# Study Questions: A Minibinder Against a DUF2383 Domain-Containing Protein

One phenylalanine gives this site its character: it sits in a loop between helices, where a binder can reach its flat, greasy ring. An arginine comes just before it, and an asparagine and a second phenylalanine follow. The target is a DUF2383 domain-containing protein from Bacteroidota, and the binder is a 94-residue minibinder. Every structure and verdict below is computed; none is a laboratory measurement.

Target sequence: MSKSNSNIALMEKLLTHLKNTKLHYLKAADHANRSERKRFFNQQAMLRNRFFQEILSELQNLGIEFDDLIISRFNFDQLLISSIDTLKLPAVEKCLEADKVLLEHYETLLDDSFKKEKFLQHKSSIEVAIEQNMVLSMHYQKKNINL

Starting design: SKILEAQKEEFLKRYDKQVAEVRKKIEEKIKTASGEERAKVEELLKLFDEHSKELRSELIGQFDDMIAKGEKPVDVDDLDSMVDMIFSLYLAPQ

This is the structural model for those sequences.
């Protein structure tokens, strides 16, 4: 497999993970009782949506049509939303785990042979979000407060 | 198309194997858990069994719609990756 084809496959997988984490954050915002937490979750959802568009733009610059991507062939929003609603964990914990998996995929894409500044900035933003969610998750667990 | 029908069959075989592997890992957690932790993991297993059946039906429906519309072949590895992503949350620390 050529290096270019491997990176394309990794970016295609990133689209799925970015959509999943966006939806997790939207669901967390819906469940949050405090306005500052609701604002944080909505901001994280918007960030993942922006990252989604930037990865998609890169794929299109490489000649990959949106209509050829698996994420456009299936109704992934329906599959992902149903799956999030079924999994009975605190919303903050679901966001944290989804972001950890997303970060792993960015780390795989951004090895020594492929370093794109824009996507390094994505990775940095996700690392910050994981730290913030770890703090929120600890408070939730200690006080049993719905975030 | 005949190719898309074959891809559906291949995907569902892989899906069922993946479900069995995840289920086994949750069962192993039950064996090492006690008290309230064990009850939580047992409930998680029940939810996983329900979720995997519902997801299977939804994926079949979407494959059948694609076949009926005569859509072009898919990459089954991408679907496997999506399923792996969904199920990974069941294996996260509780």
């Amino acid at each position: 497999m050529s290096k270019s084809n491997s990176n394309i496959a990794l970016m295609e997988k990133l689209l799925t993970h970015l959509k999943n984490t966006k939806l997790h954050y939207l669901k967390a915002a819906d469940h949050a009782n405090r306005s500052e937490r609701k604002r944080f979750f909505n901001q994280q959802a918007m960030l993942r949506n922006r990252f989604f568009q930037e990865i998609l733009s890169e794929l299109q610059n490489l000649g990959i049509e949106f209509d050829d991507l698996i994420i456009s062939r299936f109704n992934f929003d329906q599959l992902l939303i149903s799956s999030i609603d079924t999994l009975k964990l605190p919303a903050v914990e679901k966001c944290l785990e989804a972001d950890k998996v997303l970060l792993e995929h960015y780390e795989t894409l951004l090895d020594d042979s492929f370093k794109k500044e824009k996507f390094l900035q994505h990775k940095s933003s996700i690392e910050v979000a994981i730290e913030q969610n770890m703090v929120l998750s600890m408070h939730y667990q200690k006080k049993n407060i719905n975030l | 198309s005949k190719i898309l029908e074959a891809q559906k069959e291949e995907f569902l075989k892989r899906y069922d194997k993946q479900v069995a592997e995840v289920r086994k890992k949750i069962e192993e957690k039950i064996k090492t858990a006690s008290g309230e932790e064990r009850a939580k993991v047992e409930e998680l297993l029940k939810l996983f069994d329900e979720h995997s059946k519902e997801l299977r039906s939804e994926l079949i429906g979407q494959f059948d719609d694609m076949i009926a519309k005569g859509e072009k072949p898919v990459d089954v590895d991408d679907l496997d990756s999506m399923v792996d992503m969904i199920f990974s949350l069941y294996l996260a620390p509780q």

That phenylalanine is target F74, followed by N75 and F76. Around it lie greasy residues (I70, L79, L80, L87) and charged ones (D68, R73, K88). The binder meets them with helix 2, helix 3 and the loop between. Each candidate changes the best design so far.

## 1. Positions 59 and 74

Evaluate how L to Y at position 59 with V to W at position 74 affects the binder, compared with the best design so far.

Result: It probably underperforms the reference, by a wide margin, and is dropped. In the reference, L59 on helix 2 rests against target F74 and L79, and V74 in the loop touches target I70. The model finds no reliable placement for the candidate, so there are no new contacts to compare. Both new side chains are much larger, and may not fit the space available.

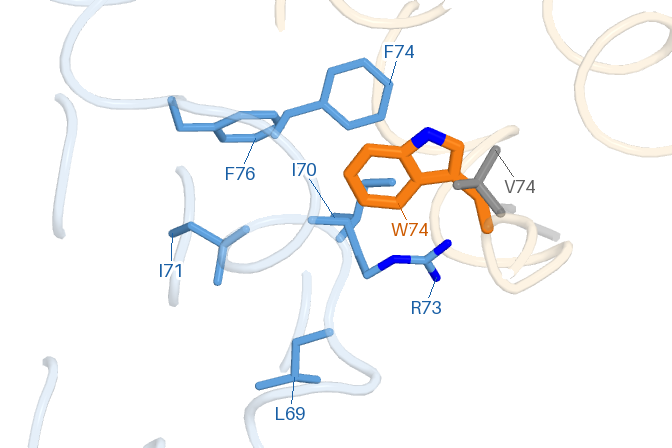
Close-up of V to W at binder position 74, laid onto the earlier design's pose, with the old side chain gray, the new one orange, and target residues L69, I70, I71, R73, F74 and F76 blue. The close-ups each come from a single predicted structure, whose polar contacts are dashed; a bond that most other predictions lack is treated as absent in the text.

## 2. Positions 59 and 85

True or false: L to K at position 59 with M to E at position 85 would boost the binder's affinity for the target.

Result: False; predicted affinity goes down sharply, and the reference stands. L59 touches target F74 and L79, while M85 on helix 3 covers target T16, H17, N20 and L80. With both changed, the binding pose is no longer predicted with confidence. A likely reason is that each substitution puts a charge where a greasy side chain met a largely nonpolar surface.

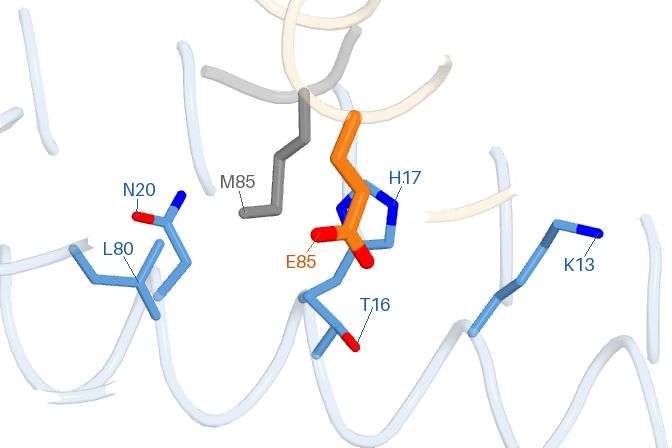
Close-up of M to E at binder position 85, laid onto the earlier design's pose, with target residues K13, T16, H17, N20 and L80.

## 3. Positions 47 and 72

What verdict would you give L to W at position 47 with K to D at position 72 for binding the target?

Result: Unfavourable; binding is predicted to drop a long way, so neither substitution is kept. W47, on helix 2, does gain contacts: it packs against target T86 and L87 and hydrogen-bonds to T86, where L47 made only slight contact. In the loop, K72 had a salt bridge with target D68 and packed against R73; D72 keeps only its backbone hydrogen bond to R73. Binder L89 also loses target L87. The loss at 72 may dominate, since an acid cannot form a salt bridge with another acid.

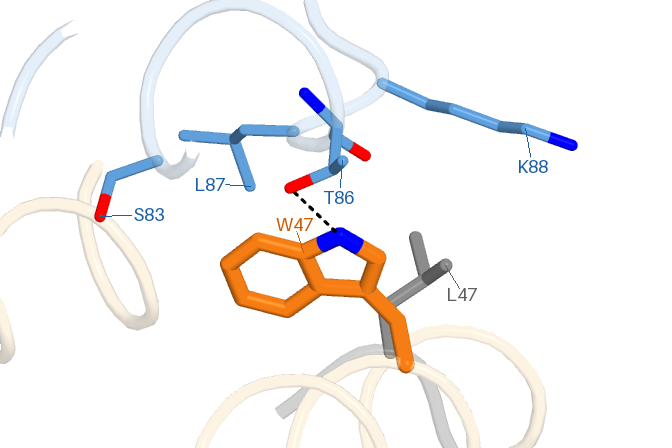
Close-up of L to W at binder position 47, with target residues S83, T86, L87 and K88.

## 4. Positions 85 and 86

Could you give a verdict on M to Y at position 85 with I to F at position 86: a help, a hindrance, or neither?

Result: A help, and a large one by prediction; both substitutions carry forward. Y85 leaves target T16 and H17 but keeps N20 and L80, and adds packing and a hydrogen bond with H24. F86, also on helix 3, stays on target L80, as I86 did. Elsewhere, L47 now packs on T86, E54 on L79 and L55 on F76, while E58, Q62 and K72 each lose a packing contact. The larger ring at 86 may cover more greasy surface, but the pair was tested together, so the credit cannot be divided.

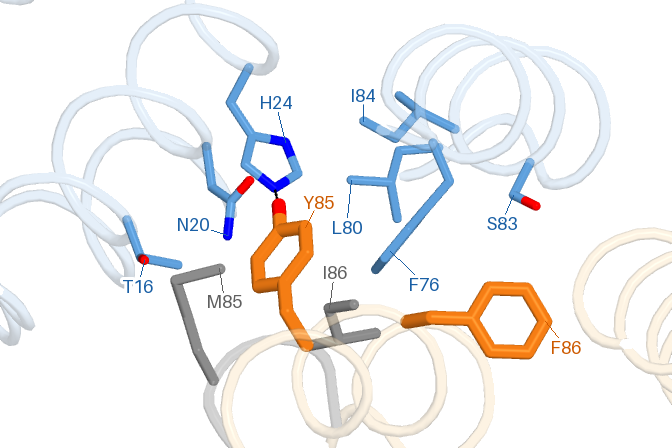
Close-up of M to Y at binder position 85 and I to F at position 86, with target residues T16, N20, H24, F76, L80, S83 and I84.

## 5. Positions 47 and 90

How does L to A at position 47 with Y to T at position 90 change affinity for the target?

Result: It probably lowers it, and by a lot; the best design so far is unchanged. There, L47 packs on target T86, and Y90 on helix 3 packs on S83 and L87 and hydrogen-bonds to S83. The candidate has no dependable predicted pose. Both new side chains are smaller, which probably leaves less surface to hold the helices against the target.

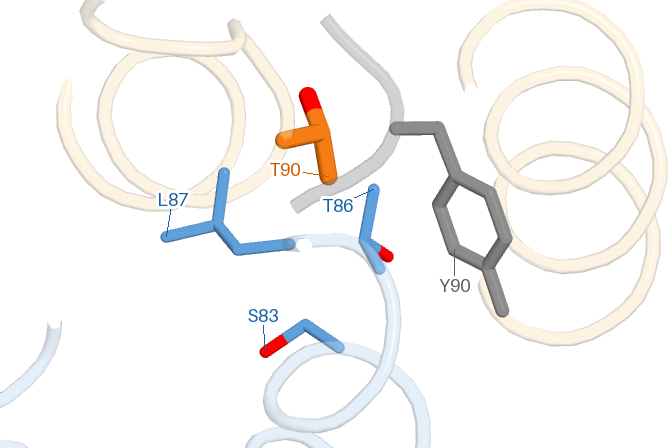
Close-up of Y to T at binder position 90, with target residues S83, T86 and L87.

## 6. Positions 59 and 79

Evaluate how L to Y at position 59 with L to F at position 79 compares with the best design so far.

Result: It probably falls far short of the reference, and both leucines stay. L59 now sits against target F74 and F76, and L79, on helix 3, against I70 and F74. The prediction does not settle on a pose for the candidate. Two bulkier rings beside the same phenylalanine may simply be crowded.

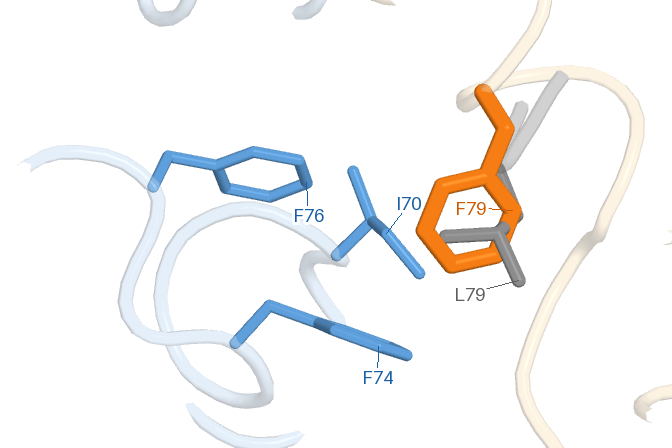
Close-up of L to F at binder position 79, with target residues I70, F74 and F76.

## 7. Positions 47 and 79

True or false: L to N at position 47 with L to P at position 79 would raise the binder's affinity.

Result: False; affinity is predicted to fall heavily, and the candidate is set aside. The reference uses L47 against target T86 and L79 against I70 and F74. Here too the modelled complex is too uncertain to read. Asparagine is polar and proline is smaller than leucine, so both probably offer less greasy surface.

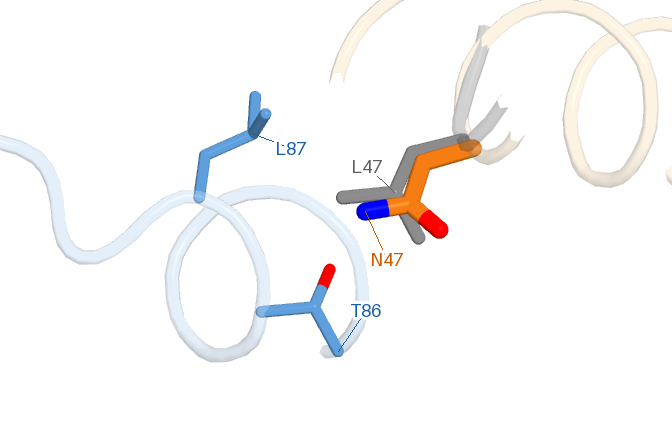
Close-up of L to N at binder position 47, laid onto the earlier design's pose, with target residues T86 and L87.

## 8. Positions 44 and 82

What is your verdict on L to M at position 44 with M to Y at position 82 for binding the target?

Result: Unfavourable; binding is predicted to go down, though less drastically than in the failures so far. The reference is kept. M44, on helix 2, packs on target L87, which L44 hardly reached. On helix 3, Y82 keeps F74 and F76, adds T16 and K19, and hydrogen-bonds to K19 and D77, but gives up I70 and I71. The new polar contacts perhaps do not repay the lost greasy ones.

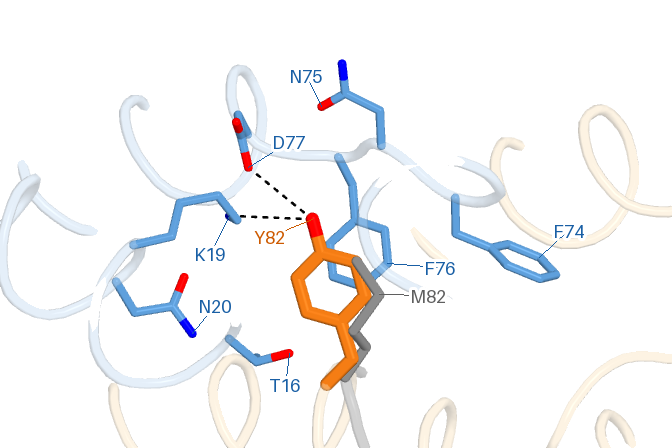
Close-up of M to Y at binder position 82, with target residues T16, K19, N20, F74, N75, F76 and D77.

## 9. Positions 85 and 90

Is Y to M at position 85 with Y to F at position 90 a help, a hindrance, or neither?

Result: A help, by prediction a clear one, and both substitutions are adopted. M85, the starting residue, returns to target T16, H17, N20 and L80, giving up the hydrogen bond to H24. F90 keeps L87 but loses its packing and hydrogen bond with S83. Elsewhere, E43 gains a salt bridge and packing with target K88, and K72 packs on R73 again, while V83 and L89 each lose a contact. Phenylalanine, lacking the hydroxyl, may suit greasy L87 better, though the two changes are not separated.

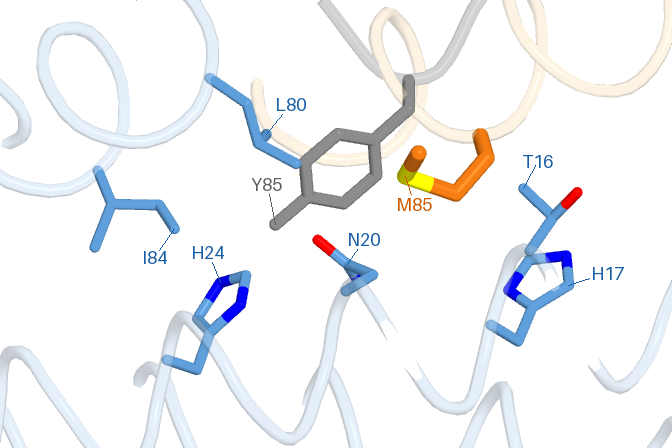
Close-up of Y to M at binder position 85, with target residues T16, H17, N20, H24, L80 and I84.

## 10. Positions 62 and 79

How does Q to H at position 62 with L to R at position 79 alter affinity for the target?

Result: It probably lowers it severely, so the design from question 9 remains the reference. Q62, on helix 2, packs on target F74, and its side chain hydrogen-bonds to the backbone of N75. In the candidate the binder sits differently: H62 meets I81, I84 and D85, and R79 holds no lasting contact. Charged arginine is probably a poor replacement for a leucine that packed on I70 and F74.

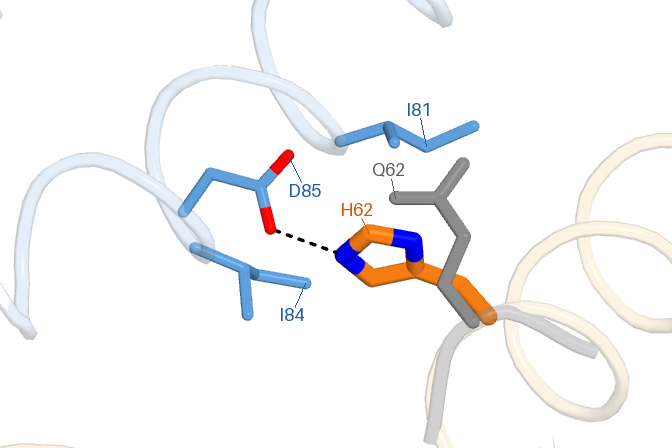
Close-up of Q to H at binder position 62, with the old binder laid onto the new pose and target residues I81, I84 and D85.

## 11. Positions 73 and 85

Evaluate how P to S at position 73 with M to F at position 85 affects this binder against the reference.

Result: It probably does much worse, and neither substitution is retained. P73, in the loop, makes a backbone hydrogen bond to target R73; S73 scarcely meets that residue. F85 holds N20 and L80 and reaches H24, but leaves T16 and H17. E58 and Q62 gain F76, and V74 gains I70. Against that, E43 loses K88 and K72 loses its salt bridge with D68, and these lost charge pairs may outweigh the gains.

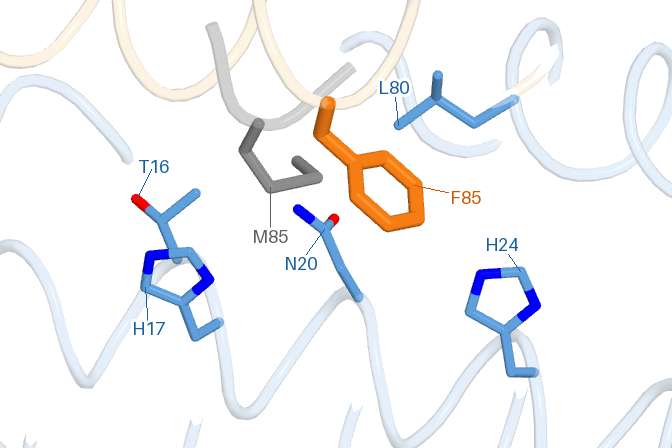
Close-up of M to F at binder position 85, with target residues T16, H17, N20, H24 and L80.

## 12. Positions 74 and 89

True or false: V to A at position 74 with L to D at position 89 would strengthen binding.

Result: False; the prediction is a steep loss of affinity, and the reference holds. V74 packs on target F74, whereas A74 only grazes I70 and R73. On helix 3, L89 covers S83, I84 and L87; D89 keeps L87 alone. H51 gains S82 and T86, but E43 loses K88 and E54 loses L79. An acid at 89 is probably ill suited to I84 and L87.

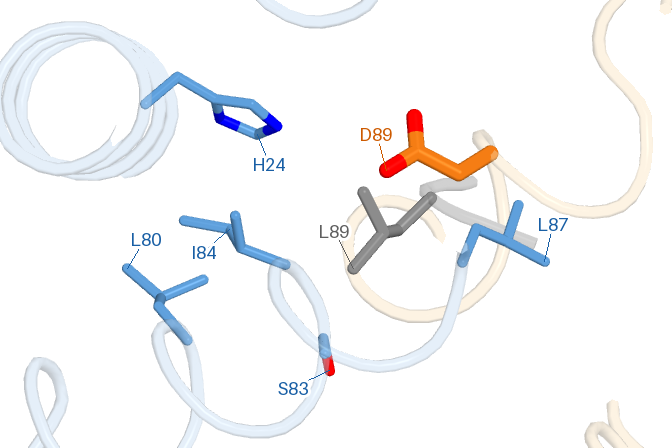
Close-up of L to D at binder position 89, with target residues H24, L80, S83, I84 and L87.

## 13. Positions 51 and 89

What verdict would you give H to S at position 51 with L to F at position 89?

Result: Unfavourable; binding is predicted to fall far below the reference, which is retained. H51, on helix 2, packs on target L79 and S83 and hydrogen-bonds to S83, while S51 has no stable contact. F89 keeps L87 and swaps S83 and I84 for H24 and A98. Q62 gains N75, but E54, M66 and F86 each lose a contact. Serine is probably too small to replace histidine here.

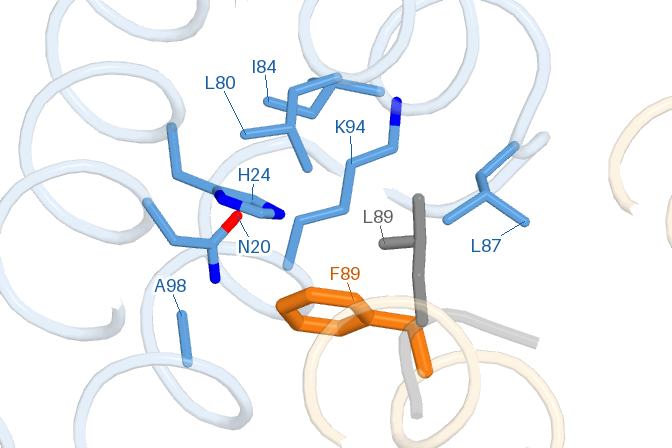
Close-up of L to F at binder position 89, with target residues N20, H24, L80, I84, L87, K94 and A98.

## 14. Positions 59 and 79

Would L to N at position 59 with L to A at position 79 be a help, a hindrance, or neither?

Result: A hindrance, and a large one by prediction; both leucines are kept. L59 packs on target F74 and F76, and L79 on I70 and F74. The candidate yields no trustworthy pose. Polar asparagine and small alanine probably supply too little greasy surface around F74.

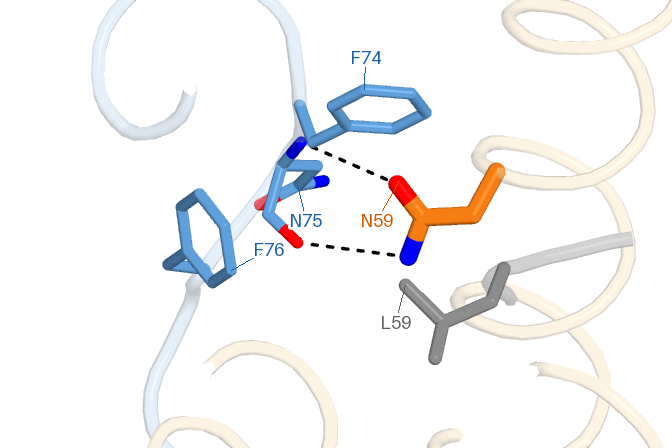
Close-up of L to N at binder position 59, with target residues F74, N75 and F76.

## 15. Positions 47 and 93

How does L to D at position 47 with P to Q at position 93 change affinity for the target?

Result: It probably reduces it greatly, and the reference is unchanged. D47 forms a salt bridge with target K88 but loses T86. Q93, in the C-terminal loop, packs on L87 and L89 instead of E97. H51, Q62 and V74 each gain a contact, while E54 loses L79 and E43 loses K88. The new salt bridge thus seems to replace E43's rather than add to it.

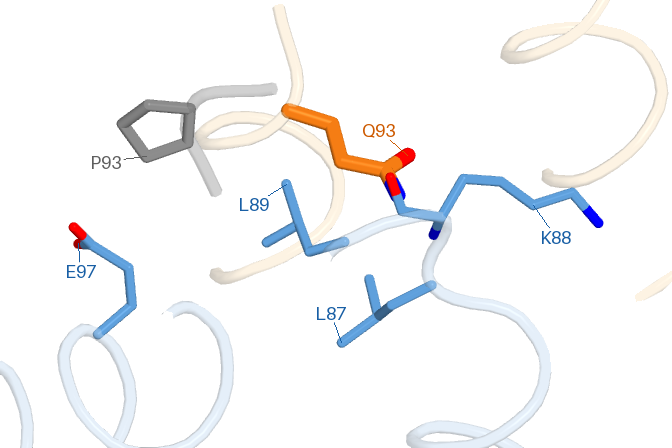
Close-up of P to Q at binder position 93, with target residues L87, K88, L89 and E97.

## 16. Positions 63 and 71

Evaluate how F to W at position 63 with E to M at position 71 compares with the best design so far.

Result: It probably underperforms badly, and is not carried forward. W63, on helix 2, still packs on target F74, as F63 did. In the loop, E71 has a salt bridge with R73; M71 only packs on it. The binder also shifts: E58, Q62 and V74 gain contacts, but E43 loses K88 and E54 loses L79. Uncharged methionine cannot pair with R73's charge, which may explain part of the drop.

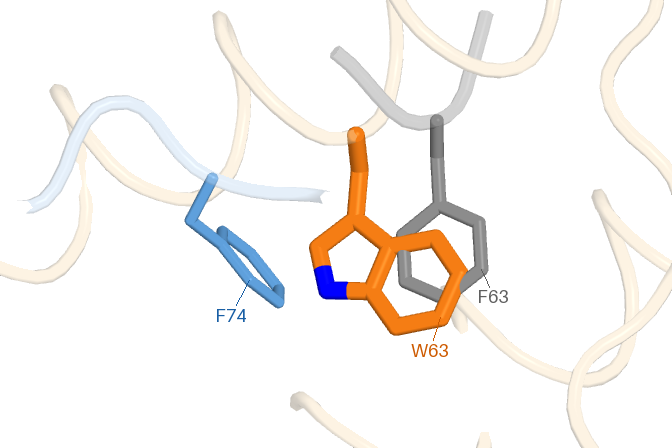
Close-up of F to W at binder position 63, with target residue F74.

## The final design

The overall best is the candidate from question 9. It differs from the starting design by two substitutions, I to F at position 86 and Y to F at position 90, and is predicted to be far better.

Final design: SKILEAQKEEFLKRYDKQVAEVRKKIEEKIKTASGEERAKVEELLKLFDEHSKELRSELIGQFDDMIAKGEKPVDVDDLDSMVDMFFSLFLAPQ

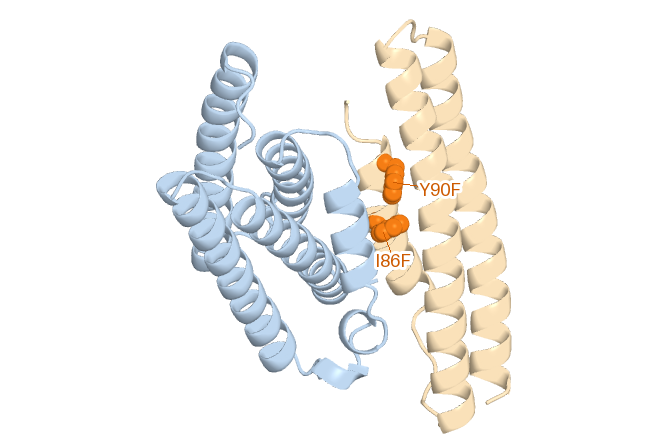
The whole final complex, with the target pale blue, the binder pale orange, and the side chains that differ from the start as orange spheres.

## What this target wants from a binder

The predictions favor a greasy core around target F74 and F76. Leucines at binder positions 59 and 79 supply much of it, and every replacement tried there, whether larger, smaller, polar or charged, belongs to a losing pair. Leucines at 47 and 89 and valine at 74 show the same pattern. F63, which packs on F74, is also best left alone.

On helix 3, phenylalanines at 86 and 90 appear in the best design, covering L79, L80 and L87. Position 85 is subtler: methionine serves the final design and tyrosine appears in an improved one, while glutamate and phenylalanine appear only in losing pairs.

Charge belongs at the edges: E71 facing R73, K72 facing D68, and E43 facing K88. H51 and Q62 add hydrogen bonds worth keeping. The predictions advise against charge in the greasy core, and against giving up these salt bridges for new contacts elsewhere. Because every candidate changes two positions at once, each single-position lesson remains a strong hint rather than a proof.